# Designing a Nanobody Against a YdhG-like Domain

The target is a YdhG-like domain-containing protein from bacteria, and the binder is a nanobody. Substitutions were tried in small groups, each group on the best design so far, called here the parent sequence. Every structure and binding outcome below was computed, not measured in a laboratory.

Target sequence: MPENKTQPTKESATAFLNKIQDPRLREDCLALLKMMQSVSKERPVMWGSAIVGFGTYHYVYESGREGDTVVIGFSPRKQNIAIYMMCGLEKVKDELANLGKHETGKGCLYIKSLNDVNKAVLKKLLAKAFKEVRKKQT

Starting nanobody: EVQLVESGGGLVQPGGSLRLSCTASGMFAKLLAMGWYRQAPGNQRELAATITDDGFTNYADSVKGRFTISRDKNTVYLQMNSLKPEDTAVYYCHLIVLDPGGALPSYWGQGTQVTVSS

Predicted structure:
Amino acid sequence: MPENKTQPTKESATAFLNKIQDPRLREDCLALLKMMQSVSKERPVMWGSAIVGFGTYHYVYESGREGDTVVIGFSPRKQNIAIYMMCGLEKVKDELANLGKHETGKGCLYIKSLNDVNKAVLKKLLAKAFKEVRKKQT
Amino acid sequence: EVQLVESGGGLVQPGGSLRLSCTASGMFAKLLAMGWYRQAPGNQRELAATITDDGFTNYADSVKGRFTISRDKNTVYLQMNSLKPEDTAVYYCHLIVLDPGGALPSYWGQGTQVTVSS
Repeated sequence: MPENKTQPTKESATAFLNKIQDPRLREDCLALLKMMQSVSKERPVMWGSAIVGFGTYHYVYESGREGDTVVIGFSPRKQNIAIYMMCGLEKVKDELANLGKHETGKGCLYIKSLNDVNKAVLKKLLAKAFKEVRKKQT
Repeated sequence: EVQLVESGGGLVQPGGSLRLSCTASGMFAKLLAMGWYRQAPGNQRELAATITDDGFTNYADSVKGRFTISRDKNTVYLQMNSLKPEDTAVYYCHLIVLDPGGALPSYWGQGTQVTVSS
């Protein structure tokens, strides 16, 4: 039966990423997977057909709508990589200022390549983002 | 609230073609990806094709080269060529969005039957 909520799938995140044709994008995404796994201590899980997620956050909106979503995650895109953080970009504003080349829009962080950013700052940013949401859960 | 309206299924002979469409409506901050899953009787639902908001595509190996996914705003299309009996399934439109509260919900269509038979 169809579901109206985002659900983890059994599709392997590594298998998904290995299908990426562009070797630069593929290598960056595999490295980002390892980075996010390291900072979250969570297994990478496919969310739908496009998002590699780490951790689960249960939300309940005022409307009564509820579901599960990723704590942090990413998706490959045609020209860049989208990075998702349930905590929101405001919580990592200082880290973004020191990250290197990136763009933001509608709550998403976009990087063209891992070579455009300071990887230590990115790790710190992701660790902070994960920690902020994890505190709400416990 | 987000809704998906699917169309384009039907009965076709092997080797034939069909084009599915699905239109998303409702409120969300950003469309992230749309696509099609399929489910044959007795099987798990599996990915057929997906496309991101900027055009990055992912295809199941079983349909690669025969199916083409494309998107125009909130409508996704699946062009299915060289159809085989193994493609017989219910095809479900799938949408992932960023909602205003920061979550990444997904939505499913009601499904449209595709039958490939002589």

Residues are numbered sequentially along each chain, not by an antibody scheme.

The site combines a strand surface rich in aromatic and greasy residues (Ile51, Tyr59, Tyr61, Tyr84) with a basic loop edge at Arg77 and Lys78. In the starting model, the nanobody's Asp53 and Asp54 formed salt bridges with target Arg77, and Phe56 lay across the same edge. From the third binding loop, Asp99 engaged Tyr61 and Arg65, while Leu104 sat against Ile51 and Tyr84.

## 1. Phe56Thr/Ala103Ile/Pro105Val

Against the target, Phe56Thr/Ala103Ile/Pro105Val made for a better predicted binder, and all three substitutions were carried forward. Phe56 had covered Ile20, Leu25, Pro76, Arg77 and Lys78; Thr56 kept only a light touch on Lys78. Position 103 held on to Tyr59 and exchanged Thr69 for Met86, while Val105 gained Tyr59. Perhaps the larger greasy side chain at 103 helped offset the loss at 56, though the three were not tested apart.

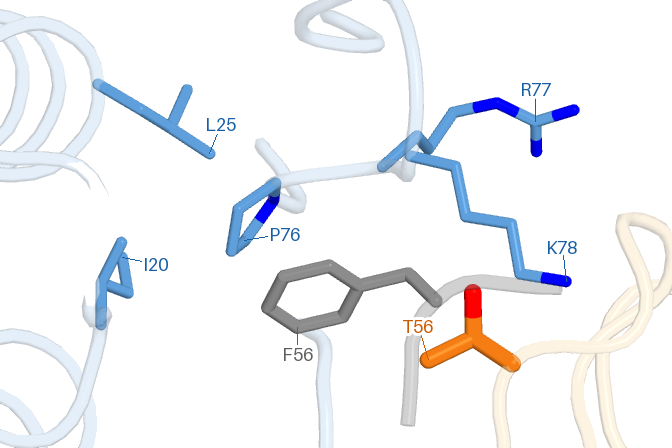
Phe56Thr near target residues Ile20, Leu25, Pro76, Arg77 and Lys78 (old side chain gray, new one orange, target blue). Only one of the repeated predictions is pictured each time, with dashes for its possible hydrogen bonds; the description keeps to bonds found in a majority of the models.

## 2. Ala33Ile/Asn58Thr

What was modeled here was Ala33Ile/Asn58Thr, and it appeared to enhance binding to the target. Both substitutions joined the parent sequence. Ala33 had made no steady contact; Ile33 reached Ala50 and Ile51, a greasy match that may explain the gain. Position 58 merely grazed Ser49 before and after. Hydrogen bonds from Lys30 to Tyr110 and from Tyr37 to the backbone of Ser49 disappeared.

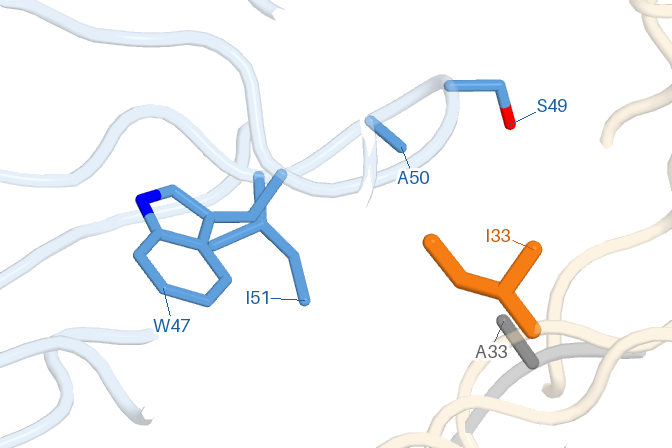
Ala33Ile beside target residues Trp47, Ser49, Ala50 and Ile51.

## 3. Asp99Gly/Val105Ile

With Asp99Gly/Val105Ile made, the binder was predicted to bind the target worse, so the parent sequence stayed as it was. Asp99 had hydrogen-bonded to Tyr61, and Gly99, with no side chain, made no steady contact. Ile105 moved from Tyr59 to Tyr61. The lost polar partner for Tyr61 is a likely cause, but the pair was tested only together.

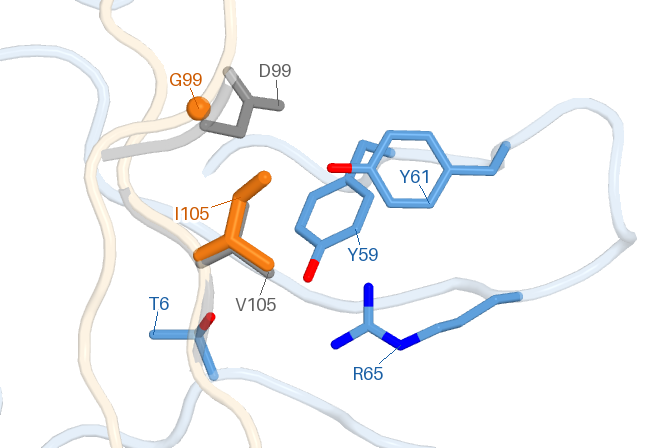
Val105Ile and Asp99Gly, with target residues Thr6, Tyr59, Tyr61 and Arg65.

## 4. Leu32Val/Thr50Tyr/Asp53Asn

Carrying Leu32Val/Thr50Tyr/Asp53Asn, the binder was expected to attach to the target less firmly, and none of the three was kept. Thr50 had hydrogen-bonded to Ser49; Tyr50 lost that bond but lay against both Ser49 and Ala50. Val32 had a weaker hold on Tyr84 than Leu32. Asn53 is uncharged, so the salt bridge from Asp53 to Arg77 was gone, which may have contributed.

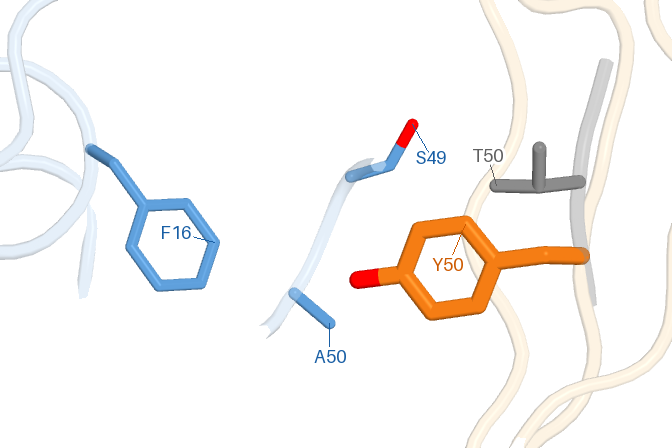
Thr50Tyr near target residues Phe16, Ser49 and Ala50.

## 5. Asp53Ala/Asp54Asn/Ser106Thr

When Asp53Ala/Asp54Asn/Ser106Thr was introduced into the parent sequence, predicted binding declined sharply, and the parent was retained. Ala53 lost the salt bridge to Arg77, and Asn54 lost every steady contact with Lys78. Thr106 picked up Thr6, Trp47, Tyr59 and Asp68 in place of a backbone hydrogen bond to Arg65. Removing two negative charges from a basic edge probably cost more than those contacts returned.

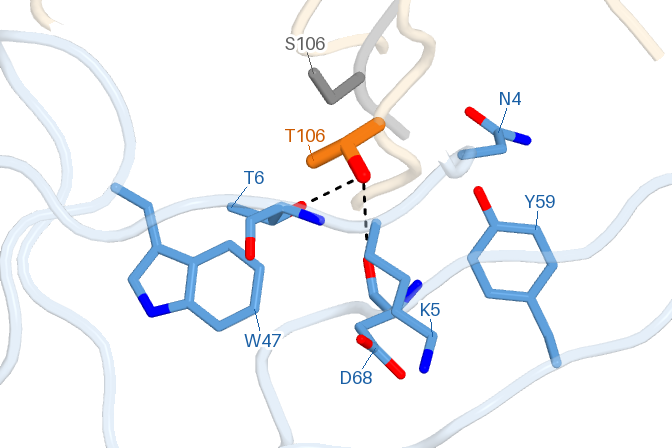
Ser106Thr among target residues Asn4, Lys5, Thr6, Trp47, Tyr59 and Asp68.

## 6. Leu32Phe/Asp54Glu

Leu32Phe/Asp54Glu probably impaired binding, according to the prediction, and the parent sequence stood. Yet the contacts looked sound: Phe32 still covered Tyr84, and Glu54 kept the hydrogen bonds to Lys78 while adding a salt bridge with Arg77. Nothing in this list explains the decline.

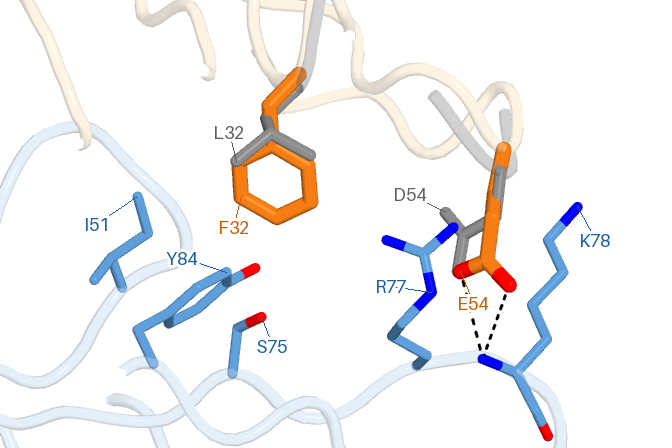
Asp54Glu and Leu32Phe, with target residues Ile51, Ser75, Arg77, Lys78 and Tyr84.

## 7. Asp54Gly/Thr58Asn

Against the target, Asp54Gly/Thr58Asn made for a far worse predicted binder, and neither substitution was adopted. Asp54 had held Lys78 through both its side chain and its backbone; Gly54 made no steady contact. Position 58 again only brushed Ser49. The loss of the negative charge beside Lys78 is the likelier culprit, though Thr58Asn was not separated from it.

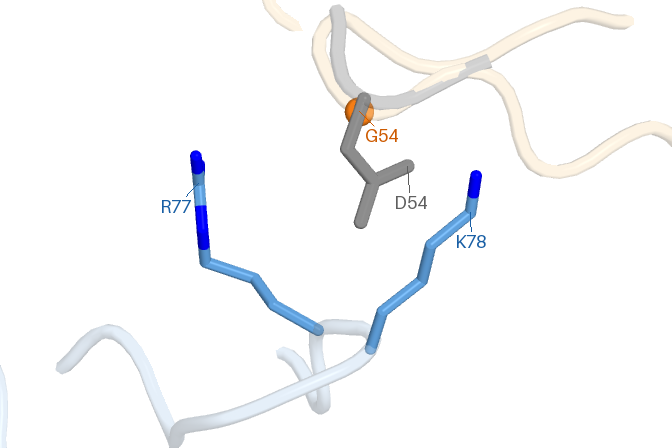
Asp54Gly facing target residues Arg77 and Lys78.

## 8. Ile33Ser/Asp54Ala/Pro100Glu

What was modeled in this case was Ile33Ser/Asp54Ala/Pro100Glu, and it appeared to impair binding to the target severely. The parent sequence was unchanged. Ser33 let go of Ala50 and Ile51, Ala54 let go of Lys78, and Glu100 lost a faint touch on Lys106. The whole binder also shifted, breaking the hydrogen bond from Asp99 to Tyr61. Losing both a greasy contact and a charged one fits the result.

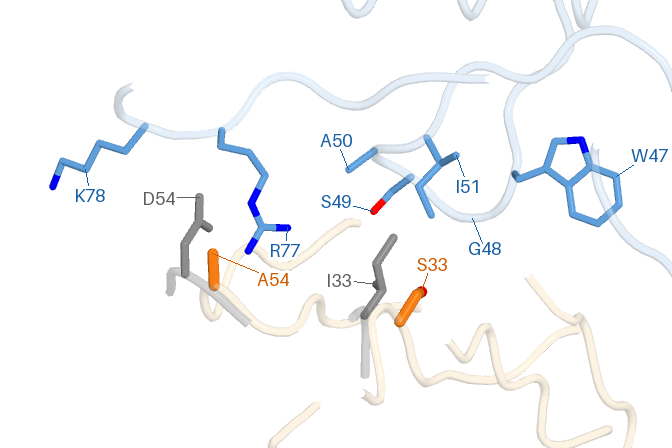
Ile33Ser and Asp54Ala near target residues Trp47, Gly48, Ser49, Ala50, Ile51, Arg77 and Lys78.

## 9. Asp54Asn/Ser106Ala

With Asp54Asn/Ser106Ala made, the binder was predicted to bind the target far worse, and the parent sequence remained. Asn54 had no steady contact where Asp54 had held Lys78. Ala106 settled against Trp47 and formed a backbone hydrogen bond with Asp68, replacing the one to Arg65. The binder shifted here too. Asn is polar but uncharged, which may be why it could not stand in for Asp.

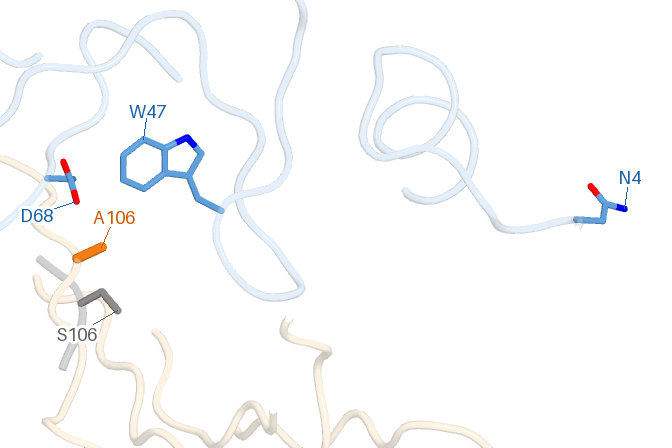
Ser106Ala beside target residues Asn4, Trp47 and Asp68.

## 10. Asp54Ser/Ile103Asn/Tyr107Phe

Carrying Asp54Ser/Ile103Asn/Tyr107Phe, the binder was expected to attach to the target much less firmly, so the parent sequence was kept. Ser54 lost Lys78. Asn103 stayed on Met86, but a polar side chain is a poorer match for that greasy residue. Phe107 kept Arg65 and added Tyr61. The separate contributions are unknown.

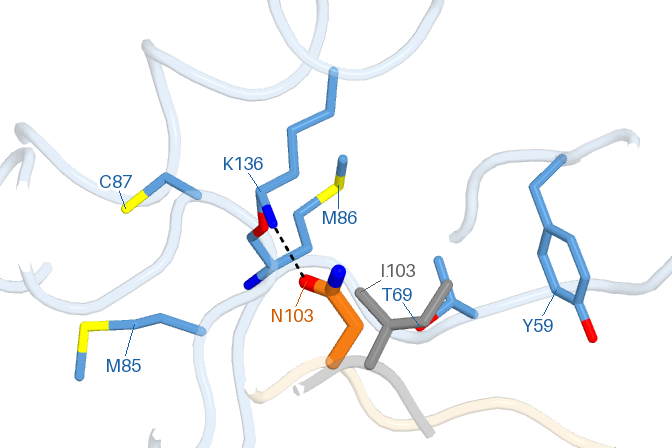
Ile103Asn near target residues Tyr59, Thr69, Met85, Met86, Cys87 and Lys136.

## 11. Ile96Gln/Ile103Tyr

When Ile96Gln/Ile103Tyr was introduced into the parent sequence, predicted binding declined sharply, and both substitutions were dropped. Gln96 gained a hydrogen bond to the backbone of Trp47, and Tyr103 spread from Met86 onto Tyr57, Tyr59 and Thr69. These added contacts do not explain the poor outcome.

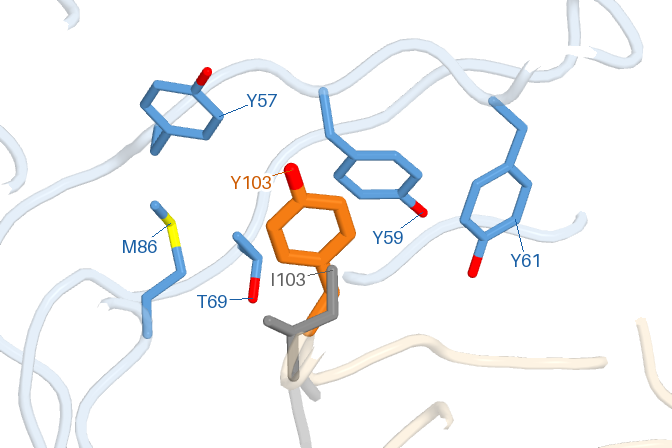
Ile103Tyr among target residues Tyr57, Tyr59, Tyr61, Thr69 and Met86.

## 12. Asp54Leu/Pro100Phe/Ile103Leu

Asp54Leu/Pro100Phe/Ile103Leu probably impaired binding, and by a large margin in the prediction; the parent sequence held. Leu54 lay against Arg77 but lost the hydrogen bonds to Lys78. Phe100 made no steady contact, while Leu103 kept Met86 and gained Tyr59 and Thr69. A greasy side chain at 54 cannot supply the charge that suits this basic edge, a plausible reason for the drop.

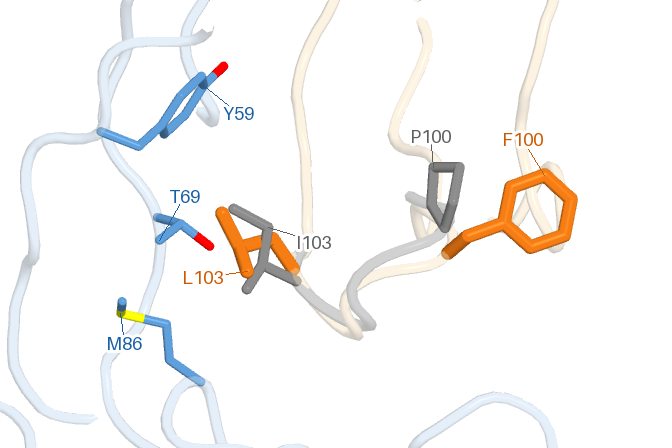
Ile103Leu and Pro100Phe, with target residues Tyr59, Thr69 and Met86.

## 13. Ala29Tyr/Lys30Ile/Ile103Ala

Against the target, Ala29Tyr/Lys30Ile/Ile103Ala made for a worse predicted binder, and the parent sequence was not altered. Tyr29 and Ile30 both rested on Lys106, and Ile30 removed a positive charge that had sat near Arg77. Ala103, however, gave up Met86 for Thr69. Its small side chain may be too short to replace Ile103, but the trial does not isolate it.

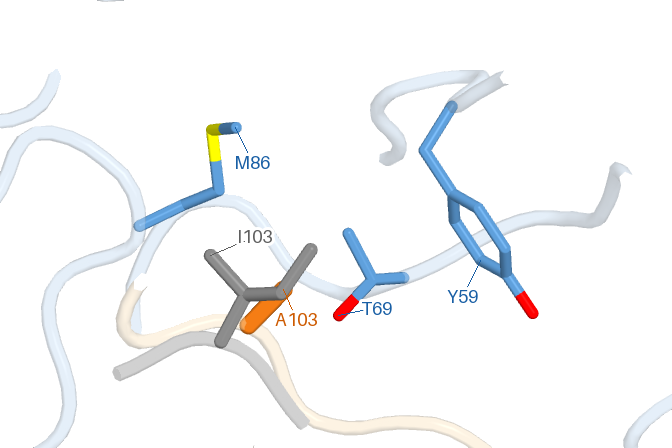
Ile103Ala near target residues Tyr59, Thr69 and Met86.

## 14. Ile103Ser/Leu104Asn/Val105Ile

What was modeled here was Ile103Ser/Leu104Asn/Val105Ile, and it appeared to impair binding to the target severely. The parent sequence was retained. Ser103 barely reached Thr69 and Met86, and Asn104 lost Ile51 while keeping Tyr84 and its backbone hydrogen bond to Thr69. Ile105 still met Tyr59. Swapping two greasy side chains for polar ones on a greasy surface is the likely problem.

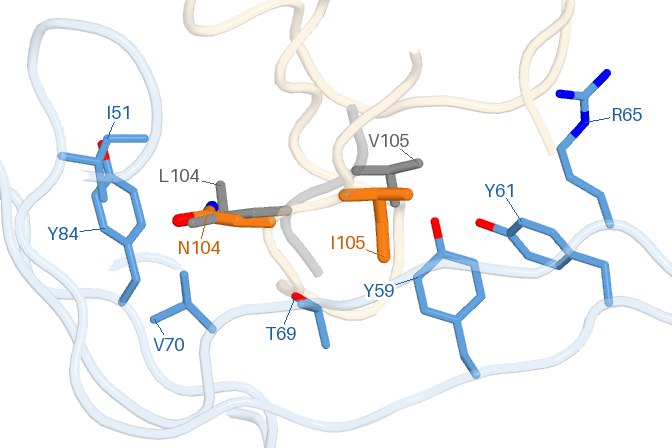
Leu104Asn and Val105Ile among target residues Ile51, Tyr59, Tyr61, Arg65, Thr69, Val70 and Tyr84.

## 15. Ala29Ser/Val97Gly/Gly101His

With Ala29Ser/Val97Gly/Gly101His made, the binder was predicted to bind the target worse, and the parent sequence was left in place. Ser29 sat more firmly on Lys106 than Ala29 had, while positions 97 and 101 made no steady contact before or after. The contacts offer no explanation for the decline.

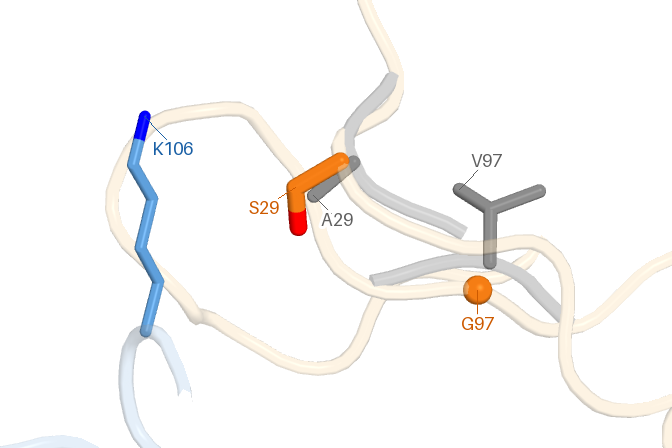
Ala29Ser and Val97Gly, with target residue Lys106.

## The final design

The best design was the mutant from the second trial, which carried Phe56Thr, Ala103Ile, Pro105Val, Ala33Ile and Asn58Thr. It was predicted to bind far better than the starting nanobody.

Final nanobody: EVQLVESGGGLVQPGGSLRLSCTASGMFAKLLIMGWYRQAPGNQRELAATITDDGTTTYADSVKGRFTISRDKNTVYLQMNSLKPEDTAVYYCHLIVLDPGGILVSYWGQGTQVTVSS

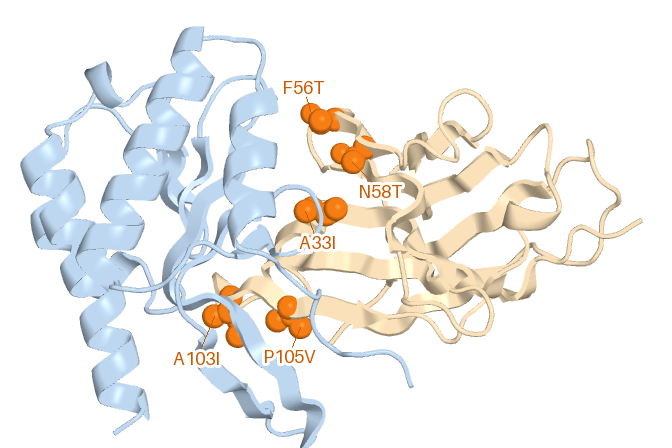
The whole final complex, target pale blue and nanobody pale orange, with side chains that differ from the start shown as orange spheres.

## What this target wants from a binder

The predictions favor a negative charge at binder positions 53 and 54, facing target Arg77 and Lys78. Asp54 is the most consistent lesson: Asn, Gly, Ala, Ser and Leu all appeared in far worse mutants, and Glu in a worse one, though always alongside another substitution. Asp99, a partner for Tyr61, also looks worth keeping, on the evidence of one combined trial.

Elsewhere the surface favors greasy side chains that fit: Ile33 on Ala50 and Ile51, Leu32 on Tyr84, Leu104 on Ile51 and Tyr84, and Val105 on Tyr59. Ile103 outranked Asn, Tyr, Leu, Ala and Ser in mixed sets. Because Tyr and Leu touched more of the target there, added contact alone is a poor guide.

The predictions advise against neutralizing the acidic pair or placing polar side chains at 33, 103 and 104. Bulk at position 56 seems dispensable, since Thr56 belonged to an improved set. Most substitutions were tested in company, so these preferences are best treated as hypotheses for single-substitution tests.